Target, a beta-1,3-N-acetylglucosaminyltransferase family protein from the IRL clade: MSDPTTKILTLVFFLVLVSQGYSECSLSDLHVTQHPTGIEINQNPEFLVIISNNCPCAQKNVKLECLNFQTVEPIDPSILSVSGDVCIVKGGQPIASGDVSVTFKYAWPHTFPLNPISSDSVC

Starting nanobody: EVQLQASGGGLVQAGGSLRLSCAASGRTFNRIAMAWFRQAPGKEREFVTAIILIDGSTSYTDSVKGRFTISRDNAKNTVYLEMNSLKPEDTAVYYCATQNILYGLDVARESSYDYWGQGTQVTVSS

The two are predicted to dock like this:
């Protein structure tokens, strides 16, 4: 008679392995940099944001921390859209492997962190 | 407003090399990226590579990684495409393109680019 605890542990171990296979990329493989452009929009400094994916696999459903994000310069929603405390990159479409995939500009008196908080690997 | 001049194409044997140039003139300030696209006969125009002018970061389509290198000379408003280990399937008209970002840029998306050069023919014979 098989032990229920062993069956549960085996299933959990299998689910962990499957989950790790789907997450071959790390969030640290998504790199977000910001560069002052030297231009002001309505007396707000402008910043160029560059998003790259250093993982060999593409990453989709990329979300950035973007609490209180504001800009006087509009951003194409298909590139970056604000949903509550998170920003959605490319509407969730894949970001290909490479040093740069997506850029956008914003203008505000200060920068925002824009740190990646979630993604899905596409291998 | 911005004019792009692509040059350096030609006929080359498989395994050979070419160097393309794309010079920008006119109103060249505030350009964010320059890219190369190519169109083979009977095919849609496809992304090849792009470079972000402020920091030099690059992106390449998979089929050219390790063979093609994009570089920039911001003082000359020019980007270059060094093409090595050329294959017959690289035969195409190569177009350079640029964009002043108004709303954002997906570097591989053709519709993200506002200004296009006339193209230069690259022919790779076997």

The site combines target strand residues, including H35, L48, I50 and S101 to K105, with loops bearing P74, D76, K90, D99 and V100. The nanobody meets it mainly through CDR2 and CDR3, and is numbered sequentially rather than by an antibody scheme. All structures and binding changes here are computed, not measured. Each round modifies the incumbent, the best design so far.

Problem: Binder T58 in CDR2 hydrogen-bonds to target D99 and V100, while L102 in CDR3 grazes target P74. What do T58N and L102F do?

Solution: Predicted binding is stronger, and both are kept. N58 retains the backbone bonds, and F102 lies against target L48, T103, F104 and K105. The ring plausibly fills space that leucine leaves open, though either substitution could contribute.

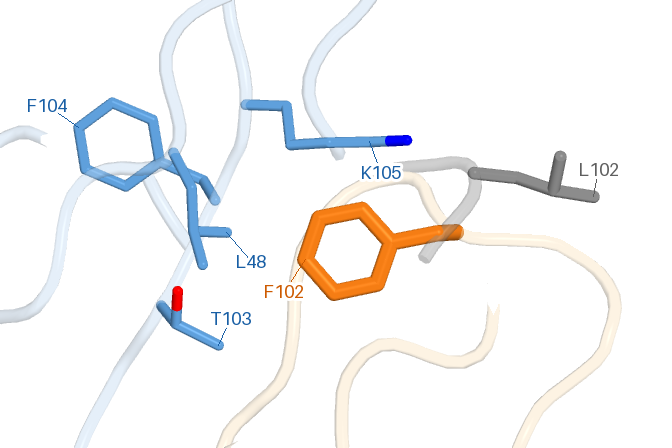
L102F beside target L48, T103, F104 and K105, with the old side chain gray, the new one orange and the target blue. Here and below, any dashes link polar atoms that lie close in one sampled model; the text counts only contacts that most of the models share.

Problem: In CDR3, G104 brushes target I79, T103 and F104, and D106 forms a salt bridge with target K90. How do G104Q and D106E fare?

Solution: Predicted affinity decreases sharply, and the binder cannot be placed reliably. Glutamine may not fit where glycine sits.

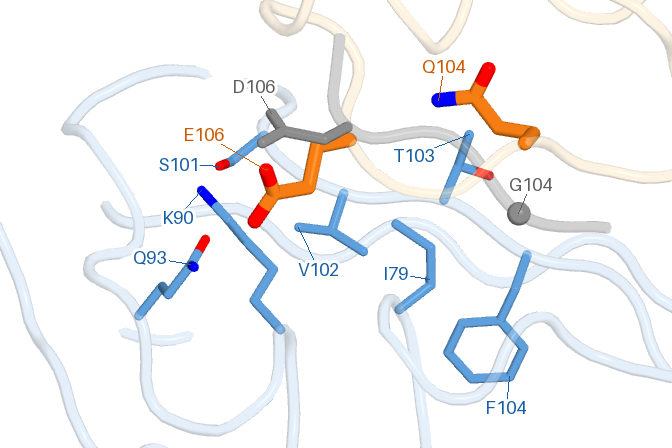
G104Q and D106E overlaid on the earlier pose, near target I79, K90 and T103.

Problem: Next to D106 and its salt bridge, binder V107 touches target V100 and bonds backbone to backbone with S101. What about D106N with V107T?

Solution: The pair is computed to be very unfavorable, leaving the pose uncertain. Removing the charge opposite K90 and making a hydrophobic contact polar could both be costly.

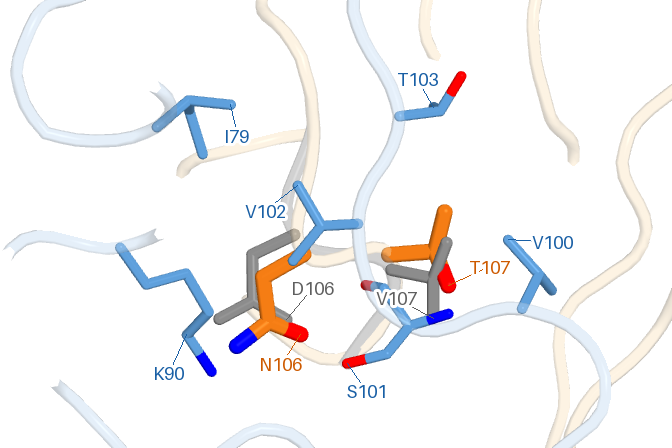
D106N and V107T on the earlier pose, with target K90, V100 and S101.

Problem: Binder I32 in CDR1 rests on target L48 and K105, and L105 in CDR3 contacts target T103 and bonds to its backbone. What follows from I32F and L105V?

Solution: Predicted binding is much weaker, with no dependable pose. The ring may crowd L48, or the shorter valine may cover T103 poorly.

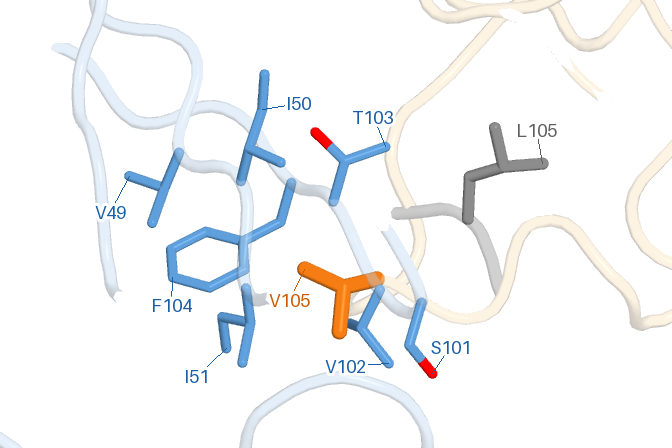
L105V on the earlier pose, near target V102, T103 and F104.

Problem: Binder D106 pairs with target K90, whereas R109 in CDR3 only skims target S78, I79 and Q93. What happens with D106G and R109K?

Solution: The variant is predicted to bind far more weakly, and its placement is unclear. Lysine keeps the charge at 109, so the missing aspartate is the likelier cause.

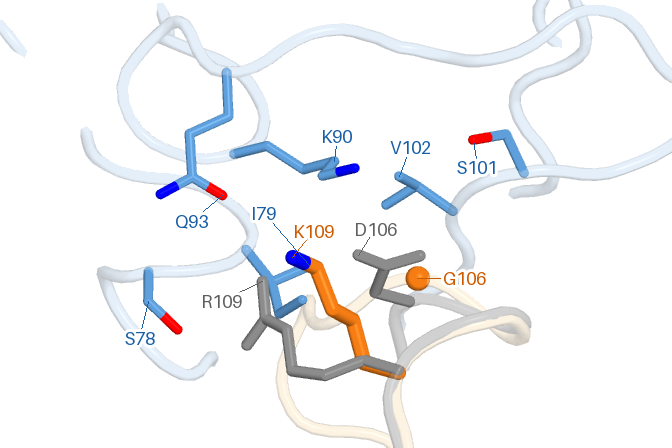
D106G and R109K on the earlier pose, with target S78, I79, K90 and Q93.

Problem: In CDR2, I52 and S59 both touch target V100, and S59 hydrogen-bonds to its backbone. What do I52W and S59F bring?

Solution: Predicted affinity falls steeply, and no trustworthy complex emerges. The rings may be too bulky here, and phenylalanine lacks a hydrogen-bonding side chain.

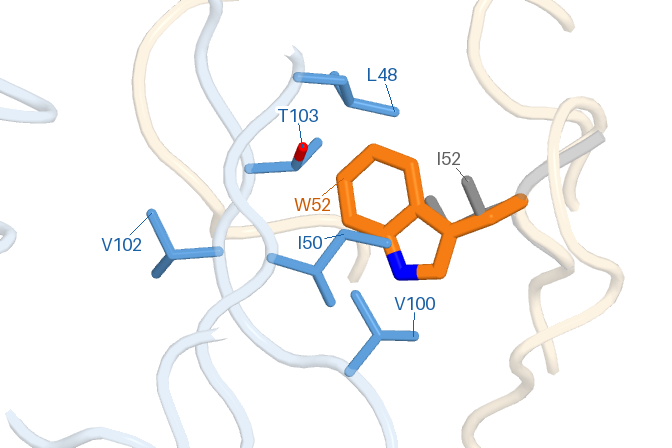
I52W on the earlier pose, near target L48, I50 and V100.

Problem: Binder L105 lies on target T103, and R109 sits loosely by target S78, I79 and Q93. How does L105R do alongside R109K?

Solution: Predicted binding is again far weaker, with the pose unresolved. Arginine might bring a charge into a poorly hydrated spot, though R109K is not cleared.

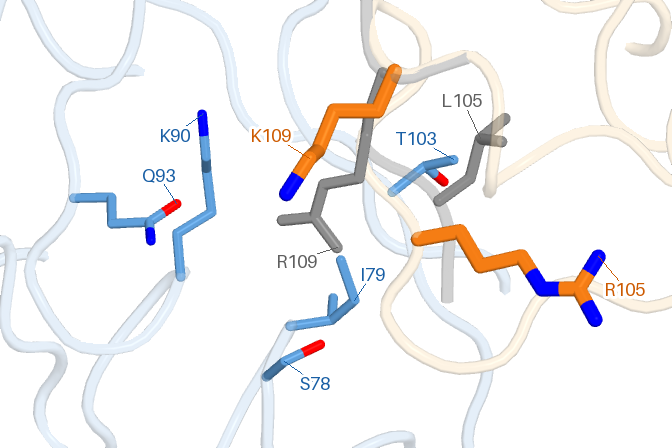
L105R and R109K on the earlier pose, with target I79, K90 and T103.

Problem: Binder I32 touches target L48 and K105, and D106 engages target K90. What results from I32V with D106G?

Solution: This is computed to be strongly unfavorable, and the binding geometry is doubtful. D106G has now fared badly with different partners, which points toward the salt bridge.

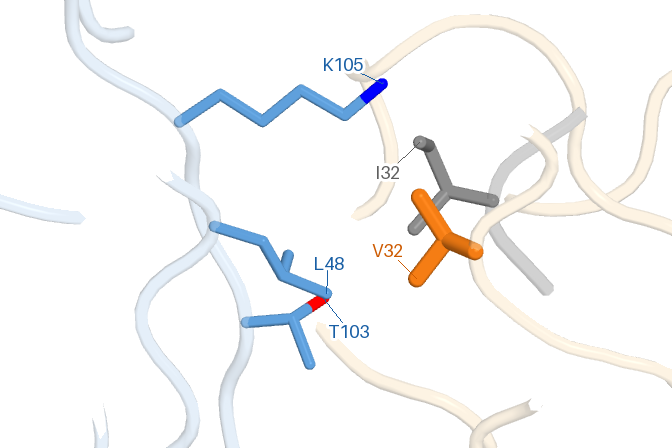
I32V near target L48, T103 and K105.

Problem: In CDR3, Y103 lies against target P74 and D76, with a backbone bond to D76, and L105 meets target T103. What do Y103F and L105M do?

Solution: The design is predicted to bind much more tightly and becomes the incumbent. Both positions keep their contacts, while I32 leaves target K105, so the contacts do not explain the gain. Shedding the hydroxyl may ease burial, or flexible methionine may fit better.

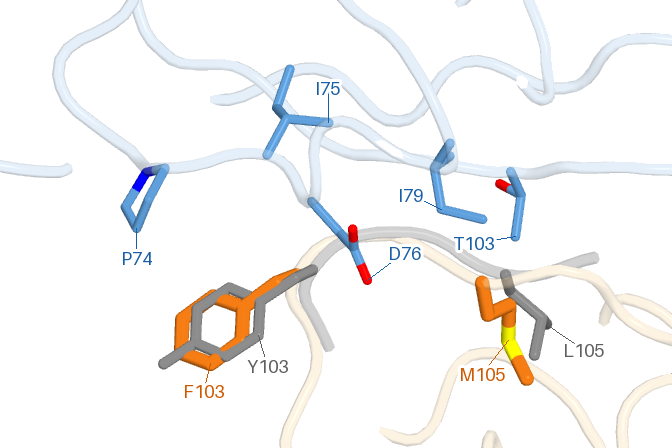
Y103F and L105M with target P74, I75, D76 and T103.

Problem: Binder N30 in CDR1 grazes target I39, and S59 touches target D99 and V100, bonding to the V100 backbone. How do N30D and S59N fare?

Solution: Predicted affinity increases, and both carry forward. D30 stays peripheral, while N59 bonds to the backbones of target S97 and V100, the likelier source of the gain. Binder S57 also reaches V100, although R109 now sits near the like-charged target K90.

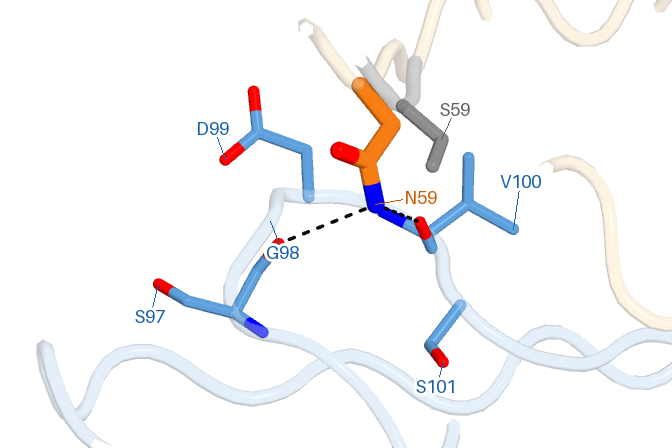
S59N beside target S97, G98, D99 and V100.

Problem: Binder I32 and F102 both touch target L48, and F102 also covers target T103 to K105. What about I32L and F102V?

Solution: Predicted binding weakens greatly, and no pose is convincing. Valine probably cannot span the surface the ring covers.

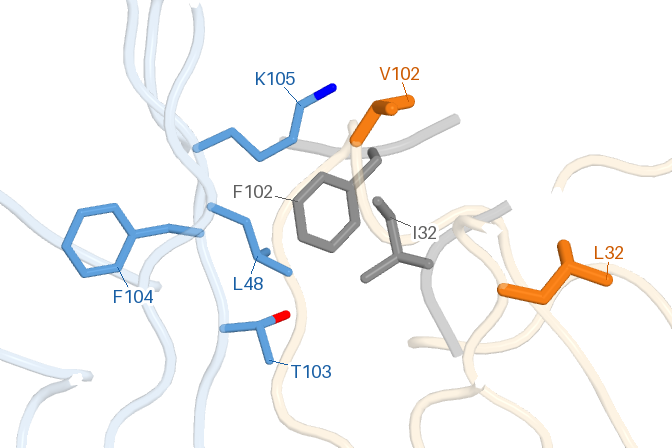
I32L and F102V with target L48, T103, F104 and K105.

Problem: In CDR2, D55 hydrogen-bonds to target H35, and N59 to the S97 and V100 backbones. What follows from D55S and N59Q?

Solution: Predicted binding is about the same, so the incumbent stays. S55 touches H35 without the bond. Q59 keeps the V100 bond and trades S97 for contact with G98, while binder S57 gains target I50. The lost bonds seem dispensable or compensated.

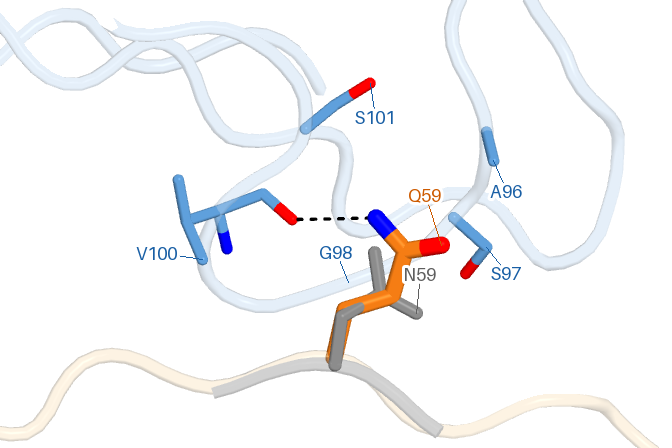
N59Q near target S97, G98 and V100.

Problem: Binder I54 in CDR2 rests on target H35 and L48, beside the bond from D55 to H35. What do I54L and D55P do?

Solution: They are computed to be highly unfavorable. L54 shifts to target T37, and P55 touches H35 and I50 without a hydrogen bond. Binder I32, I52 and S57 also lose contacts, suggesting that the loop sits differently.

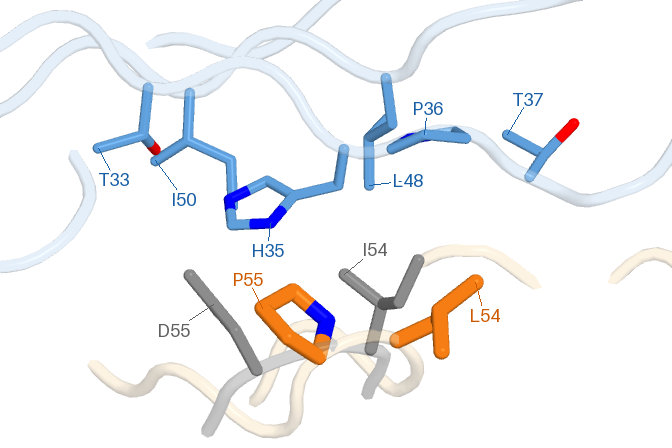
I54L and D55P with target H35, T37, L48 and I50.

Problem: Binder D55 bonds to target H35, and D106 to target K90. What happens with D55N and D106E?

Solution: Predicted affinity drops markedly, although both interactions survive. Binder I54 slides from H35 and L48 to T37, and S57 leaves D99. The longer glutamate may displace the binder, so charge alone may not suffice at 106.

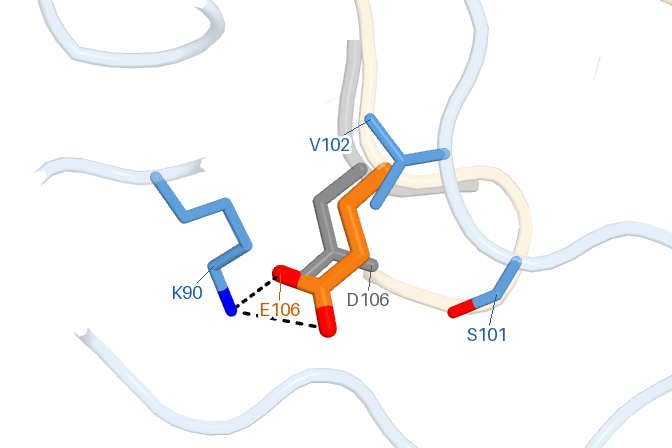
D106E near target K90, S101 and V102.

Problem: Binder I32 touches target L48, and F103 covers target P74, I75 and D76, with a backbone bond to D76. How do I32S and F103K fare?

Solution: The variant is predicted to bind much more weakly. S32 makes no lasting contact, K103 merely brushes target K105, and binder F102 loses L48, T103 and F104. These polar replacements appear to loosen the hydrophobic contacts.

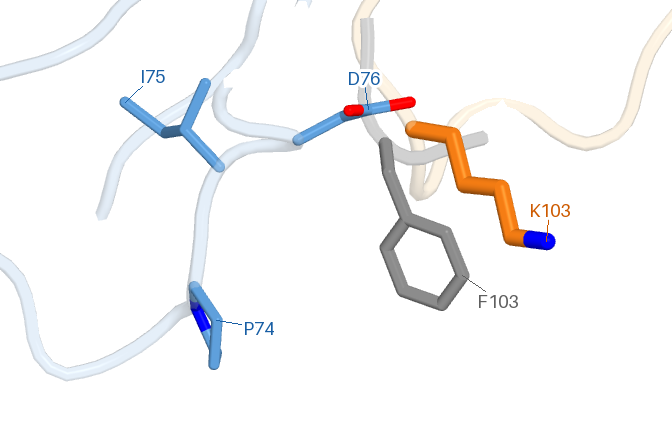
F103K with target P74, I75 and D76.

Problem: Binder F102 spans target L48 and T103 to K105, and M105 lies on target T103. What comes of F102L and M105L?

Solution: Predicted binding is far weaker. L102 only skims K105, L105 keeps just its backbone bond, and binder I54 loses L48. Restoring the original leucines supports a role for F102, M105 or both.

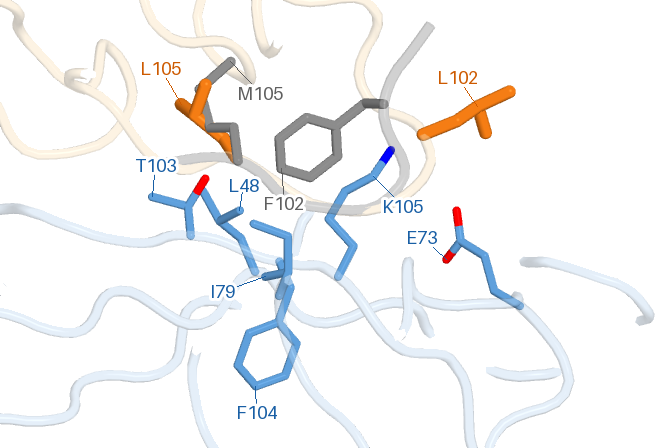
F102L and M105L near target L48, T103, F104 and K105.

Problem: Binder S57 in CDR2 touches target D99 and V100, and F103 covers target P74 to D76. What do S57F and F103Y bring?

Solution: Predicted affinity decreases substantially. F57 adds contacts with target T33 and I50, but binder I54 loses H35 and L48, and Y103 misses I75. The new ring may push I54 aside, or the hydroxyl may be unwelcome.

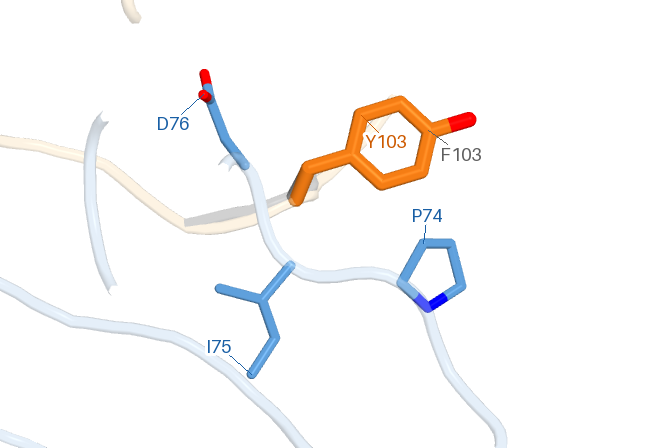
F103Y beside target P74, I75 and D76.

The best design carries N30D, T58N, S59N, L102F, Y103F and L105M. Its modelled interface is confident, and it is predicted to bind much more tightly than the start.

Final sequence: EVQLQASGGGLVQAGGSLRLSCAASGRTFDRIAMAWFRQAPGKEREFVTAIILIDGSNNYTDSVKGRFTISRDNAKNTVYLEMNSLKPEDTAVYYCATQNIFFGMDVARESSYDYWGQGTQVTVSS

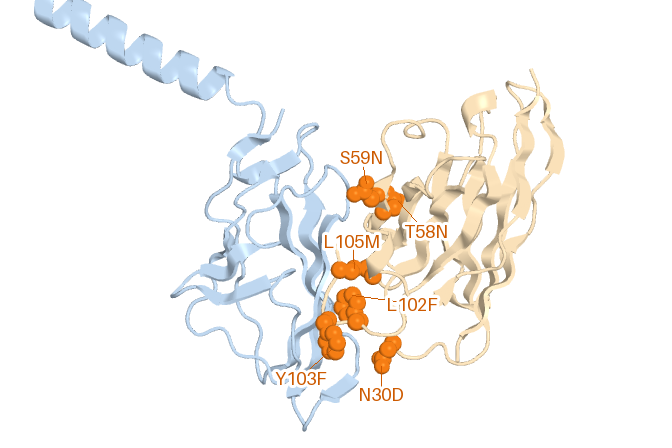
The final complex, with the target pale blue, the binder pale orange and the changed side chains as orange spheres.

Substitutions always came in pairs, so preferences at single positions remain inferences. In CDR3, the predictions favor phenylalanine at 102 over target L48 and T103 to K105, phenylalanine at 103 against target P74 to D76, and methionine at 105 on target T103. They also favor keeping G104, aspartate at 106 opposite target K90, and V107 against target V100, with the backbone bonds from 103, 105 and 107 intact.

Elsewhere, the predictions favor isoleucines at 32, 52 and 54 on the patch formed by target H35, L48, I50 and V100. Asparagines at 58 and 59 suit the backbone of the target's S97 to V100 loop, and 55 and 59 tolerate some polar alternatives. The changes to avoid, as modelled, are bulky rings at 32, 52, 57 or 59, smaller residues at 102, positive charges at 103 or 105, replacing D106, and anything that draws I54 away from target H35 and L48.